# Editing a minibinder against a Mesorhizobium recombinase domain protein

Our target is a resolvase/invertase-type recombinase catalytic domain-containing protein from Mesorhizobium.

Target sequence: MALFSFGVRNHVRDRENDAALLRQLVDTLKVVGTKIDRERKGLQVRYRQAAERAAFSMQALENEGGKAISGKVDDLTNAMTQAMQRILFLQDEIAFIEGLRVETIQFARTHNIEISSRSGRDGETRGPVEGDRNA

Starting binder: MDKEEKREIIRILSRLARRLLKLIVVLNDAAFEAISKGEGNKENQRKIFKELFEKAQKLLKLLRKFAREKRKLKS

Every structure and outcome here is computed, so each statement about binding is a prediction rather than a measurement.

## F53L and A67S

The F53L and A67S edits are predicted to compromise affinity. In the parent, our best design so far, F53 sits against the target's Y47, M84, I87 and L88, and A67 against its L61. The variant has no reliable placement on the target, perhaps because it gives up nonpolar packing. We keep the parent.

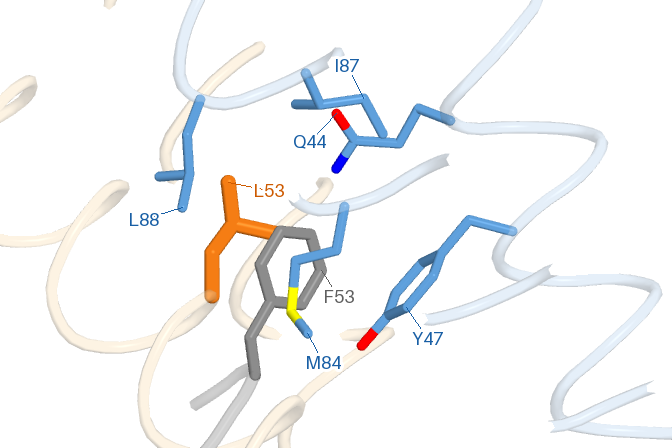
F53L near the target's Y47, M84, I87 and L88, with the old side chain gray, the new one orange and target residues blue. Dashes in these pictures mark polar contacts in a single prediction; the text goes by what most predictions agree on, which may be fewer bonds.

## L16I, R46I and R64K

The L16I, R46I, R64K variant's affinity probably sinks below the parent's. The binder's L16 has no lasting contact, but its R46 and R64 form salt bridges with the target's D92 and D74. Isoleucine removes one charge and lysine reshapes the other. With the variant's position uncertain, we cannot say which matters.

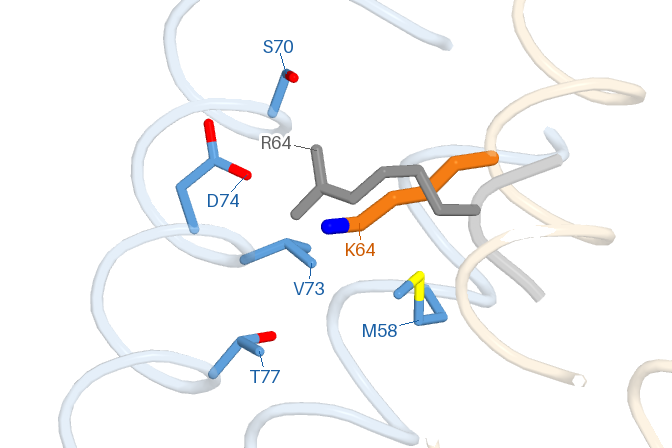
R64K beside the target's V73, D74 and T77.

## L60I and K70I

Introduced into this binder, L60I and K70I are a large predicted improvement for binding. On the binder's second helix, position 60 moves from the target's M80 to T77, and position 70 trades its E62 for L61, a natural partner for isoleucine. The binder's R64 also gains a hydrogen bond to the target's T77, so the helix may be settling differently. Both edits are carried forward and share the credit.

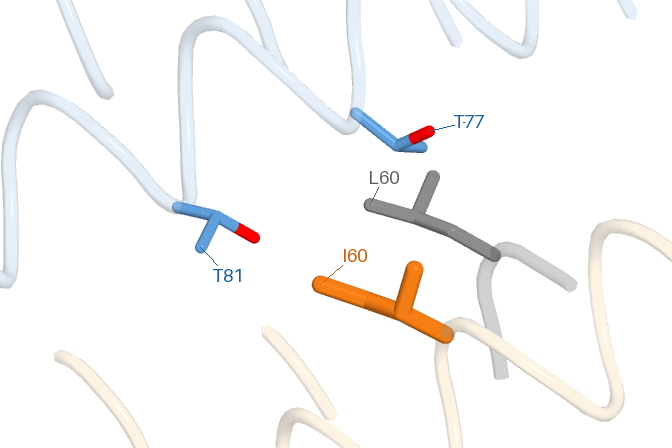
L60I beside the target's T77 and T81.

## R7K, N28M and R64K

When R7K, N28M and R64K are introduced, the modelled complex is weaker. Binder position 7 stays out of contact, and 28 still touches the target's Y47 and M84. But R64 hydrogen-bonds to the target's T77 and N78, whereas lysine keeps the bond only to N78. Arginine's broad tip may be better at spanning the pair.

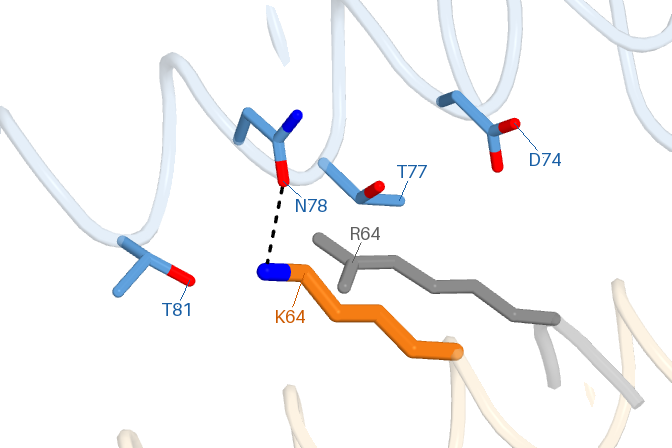
R64K with the target's D74, T77, N78 and T81.

## F49A, F53L and A67S

The F49A, F53L and A67S edits are expected to compromise affinity severely. In this parent, F49 covers the target's M84, I87 and L88, and alanine loses that hold. Binder position 53 exchanges the target's T81, M84 and Q85 for L88, while 67 stays on its M58. Removing both rings probably leaves this hydrophobic patch poorly covered.

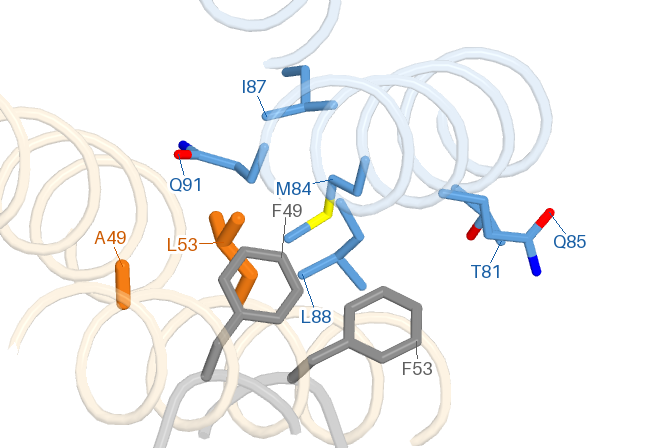
F49A and F53L near the target's M84, I87, L88 and Q91.

## S36D, G38A and F53L

The S36D, G38A, F53L variant's predicted affinity falls below the parent's. The binder's new D36 makes a salt bridge with the target's R40, but also approaches its like-charged D37. Binder loop position 38 stays out of contact. Leucine at 53 again leaves the target's M84, this time for I87 and L88. Repulsion and lost packing could both contribute.

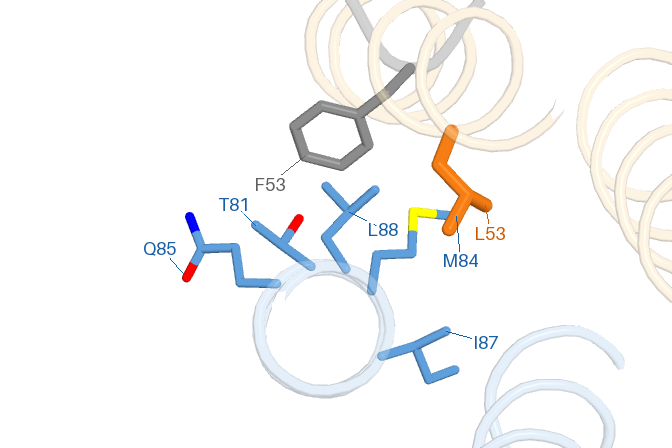
F53L beside the target's M84, I87 and L88.

## I10V, F32Y and R46Q

Together, I10V, F32Y and R46Q are a predicted setback for binding. On the binder's first helix, position 10 still touches the target's E62, and Y32 gains a hydrogen bond to its R40 but loses I87. Glutamine at binder position 46 only grazes the target's D92, where arginine made a salt bridge. The new bond apparently does not offset the other changes.

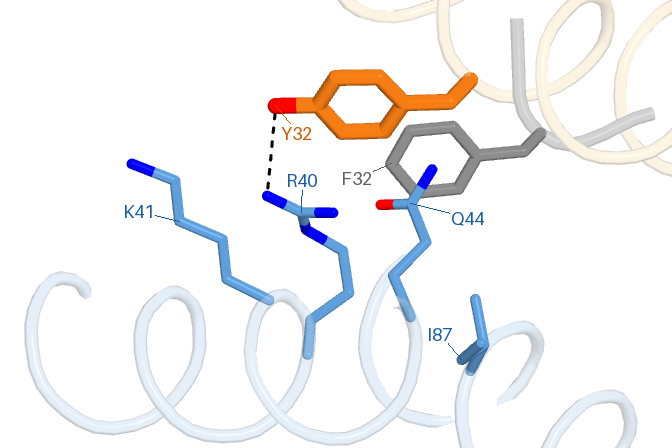
F32Y near the target's R40, Q44 and I87.

## S36D, K37S and R46K

With S36D, K37S and R46K, the computed complex is weaker. The binder's D36 again pairs with the target's R40, which serine only brushed. Binder position 37 has no steady partner either way, and K46 preserves the salt bridge to the target's D92. These contacts do not explain the loss.

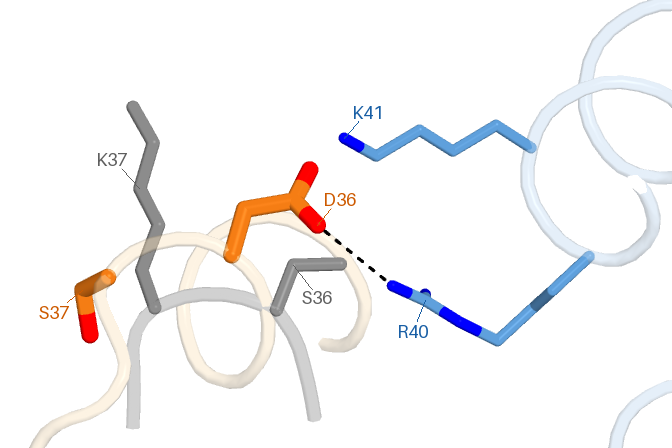
S36D and K37S near the target's R40 and K41.

## I35L and R64K

The I35L and R64K edits sharply compromise predicted affinity. Either side chain at binder position 35 rests on the target's Q91. Lysine at 64 once more touches the target's T77 without hydrogen-bonding to it. That makes R64K the likelier culprit, though the size of the drop is unexplained.

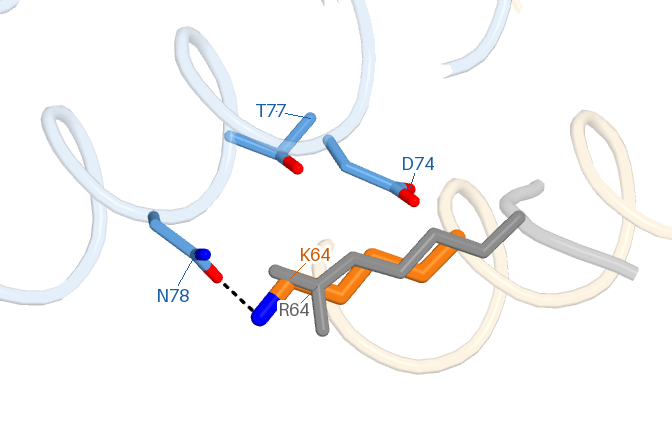
R64K beside the target's D74, T77 and N78.

## V25I and A67I

The V25I, A67I variant's affinity probably stays level with the parent's. Binder position 25 swaps a backbone hydrogen bond with the target's Y47 for packing on A51. The bulkier I67 leaves the target's M58 for S70 and V73. Contacts seem to be traded without net benefit, so the parent stays.

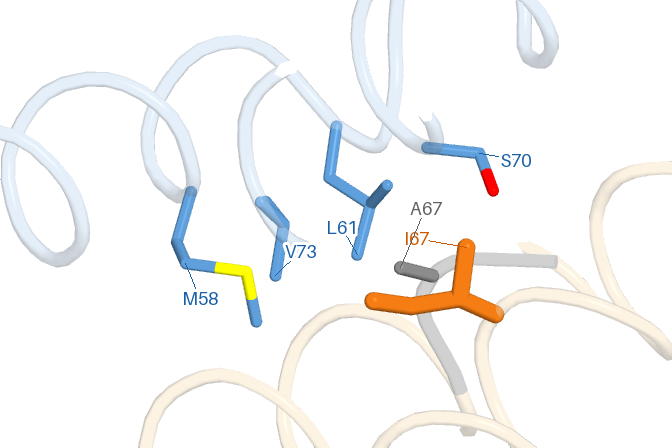
A67I among the target's M58, L61, S70 and V73.

## R18H and K74V

In this binder, R18H and K74V are a major predicted setback. The parent's R18 forms a salt bridge with the target's E62, and its K74 hydrogen-bonds to the backbone of E62 and N63 at a helix end. Histidine is shorter and mostly neutral, and valine's side chain cannot donate hydrogen bonds. That may be why no dependable binding arrangement emerges.

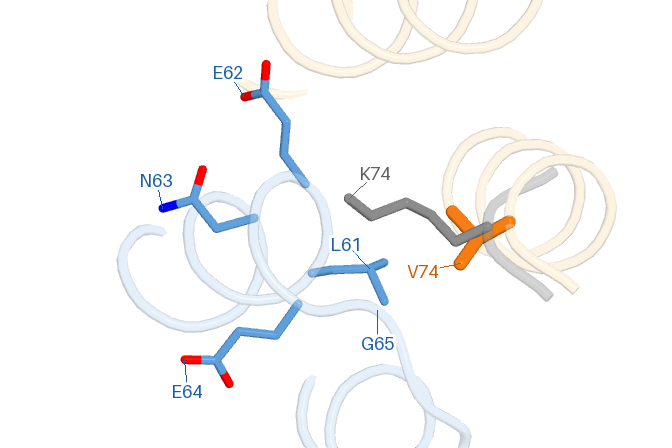
K74V near the target's E62, N63, E64 and G65.

## I35T and L63K

When I35T and L63K are introduced, the predicted complex is much weaker. The parent's I35 lies against the target's Q91, and its L63 against M58. The variant cannot be placed with confidence, but putting a hydroxyl and a charge where nonpolar side chains packed is a plausible cause.

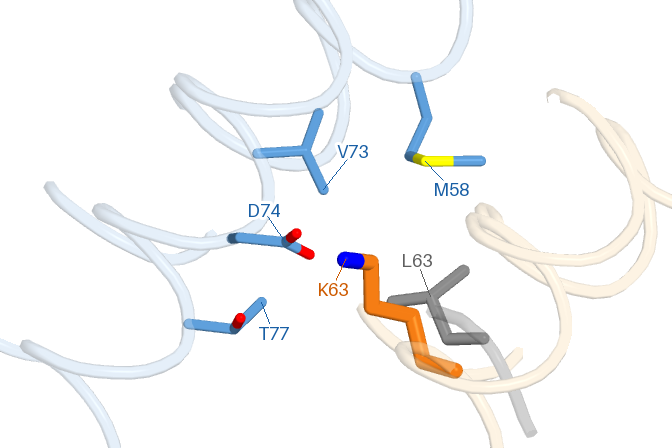
L63K near the target's M58, V73, D74 and T77.

## N41T, Q57I and R71Y

The N41T, Q57I and R71Y edits boost predicted affinity. Binder loop position 41 stays off the target. Position 57 gives up a hydrogen bond to the target's T81 and packs against M84, a good match for isoleucine. The binder's Y71 keeps arginine's contacts with the target's G66, K67 and S70, without putting a positive charge beside that lysine.

Notice that the gain comes even though the binder's R46 loses its salt bridge to the target's D92. All three edits enter the parent, with none tested alone.

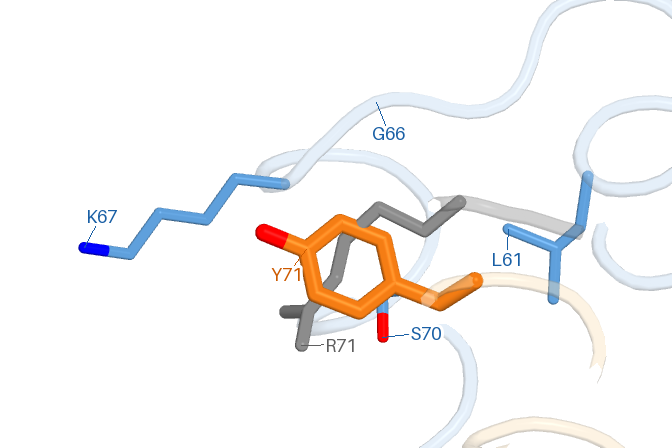
R71Y beside the target's G66, K67 and S70.

## A56Q, R68H and I70P

The A56Q, R68H, I70P variant's affinity probably drops far below the parent's. The parent's A56 just skims the target's M84, its R68 pairs with D74, and its I70 rests on L61. Histidine likely sacrifices the charge pair, and proline tends to break helices. The model finds no convincing fit, so these remain inferences.

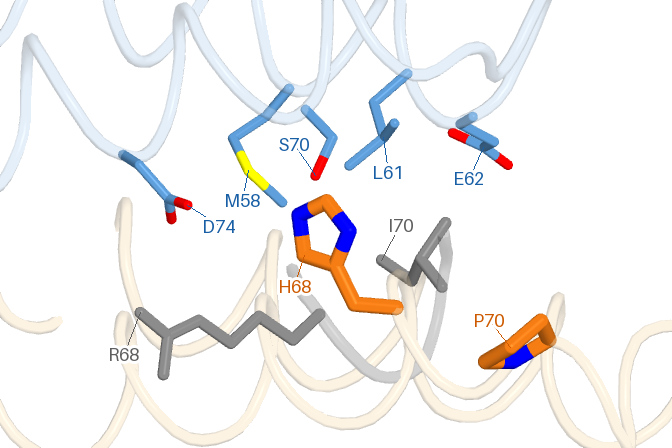
R68H and I70P near the target's L61, E62 and D74.

## L16I and I35L

Introduced together, L16I and I35L are a predicted improvement for binding. Binder position 16 remains out of contact, and 35 stays on the target's Q91. The binder's N28 gains a hydrogen bond to the target's Q44, perhaps through a small adjustment of the first helix. We carry both edits forward. I35L fared badly alongside R64K, which adds to our suspicion of the lysine, although the parent was different then.

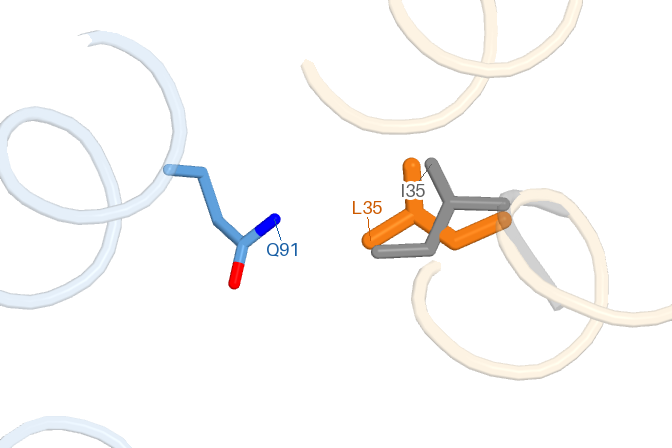
I35L beside the target's Q91.

## N28Q, R46I and R64K

Once N28Q, R46I and R64K are introduced, the modelled complex is far weaker. The parent's N28 hydrogen-bonds to the target's Q44, and its R46 touches A95. Its R64 makes a salt bridge with the target's D74 and hydrogen bonds to T77, N78 and the D74 backbone. The variant has no trustworthy placement, and disturbing those polar networks is a likely reason. The parent stands.

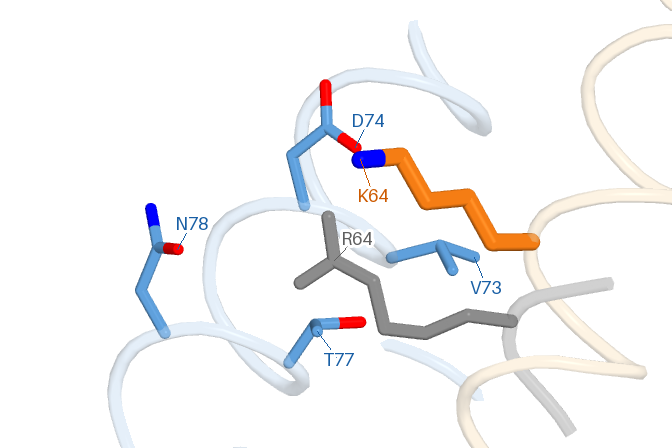
R64K near the target's V73, D74, T77 and N78.

## What this target wants

The best design carries L16I, I35L, N41T, Q57I, L60I, K70I and R71Y. It has a confidently modelled interface and is predicted to bind far better than the start.

Final binder: MDKEEKREIIRILSRIARRLLKLIVVLNDAAFEALSKGEGTKENQRKIFKELFEKAIKLIKLLRKFAREIYKLKS

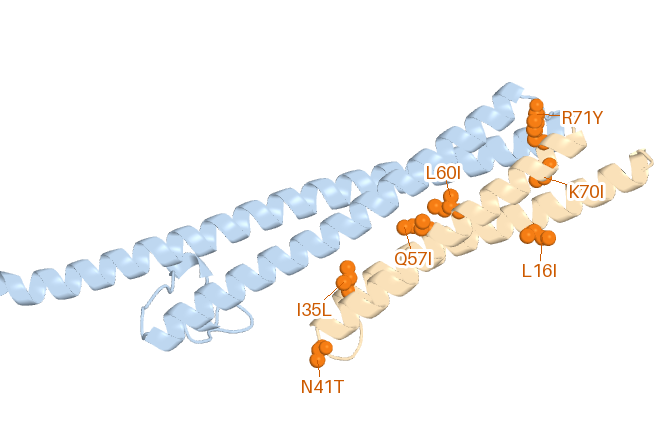
The whole final complex, with the target pale blue, the binder pale orange and side chains that differ from the start as orange spheres.

The predictions favor a nonpolar stripe along the binder's second helix. F49, F53 and I57 cover the target's M84, I87 and L88 region, I60 meets its T77 and M80, and I70 meets its L61. Uncharged Y71 lies beside the target's K67. On the binder's first helix, L21 rests on the target's A54 and A55, F32 on R40 and Q44, and L35 on Q91.

Around that packing, they favor well-placed polar groups: the binder's R64 for the target's D74, T77 and N78, its R18 and K74 for the E62 region, N28 for Q44, and D29 for R48.

Since edits always came in groups, the cautions are inferences. The predictions most consistently disfavor lysine at binder position 64 and leucine at 53. They also argue against shrinking F49, aspartate at 36, polar replacements at 35 and 63, proline at 70, and giving up the long basic side chains at 18 and 74.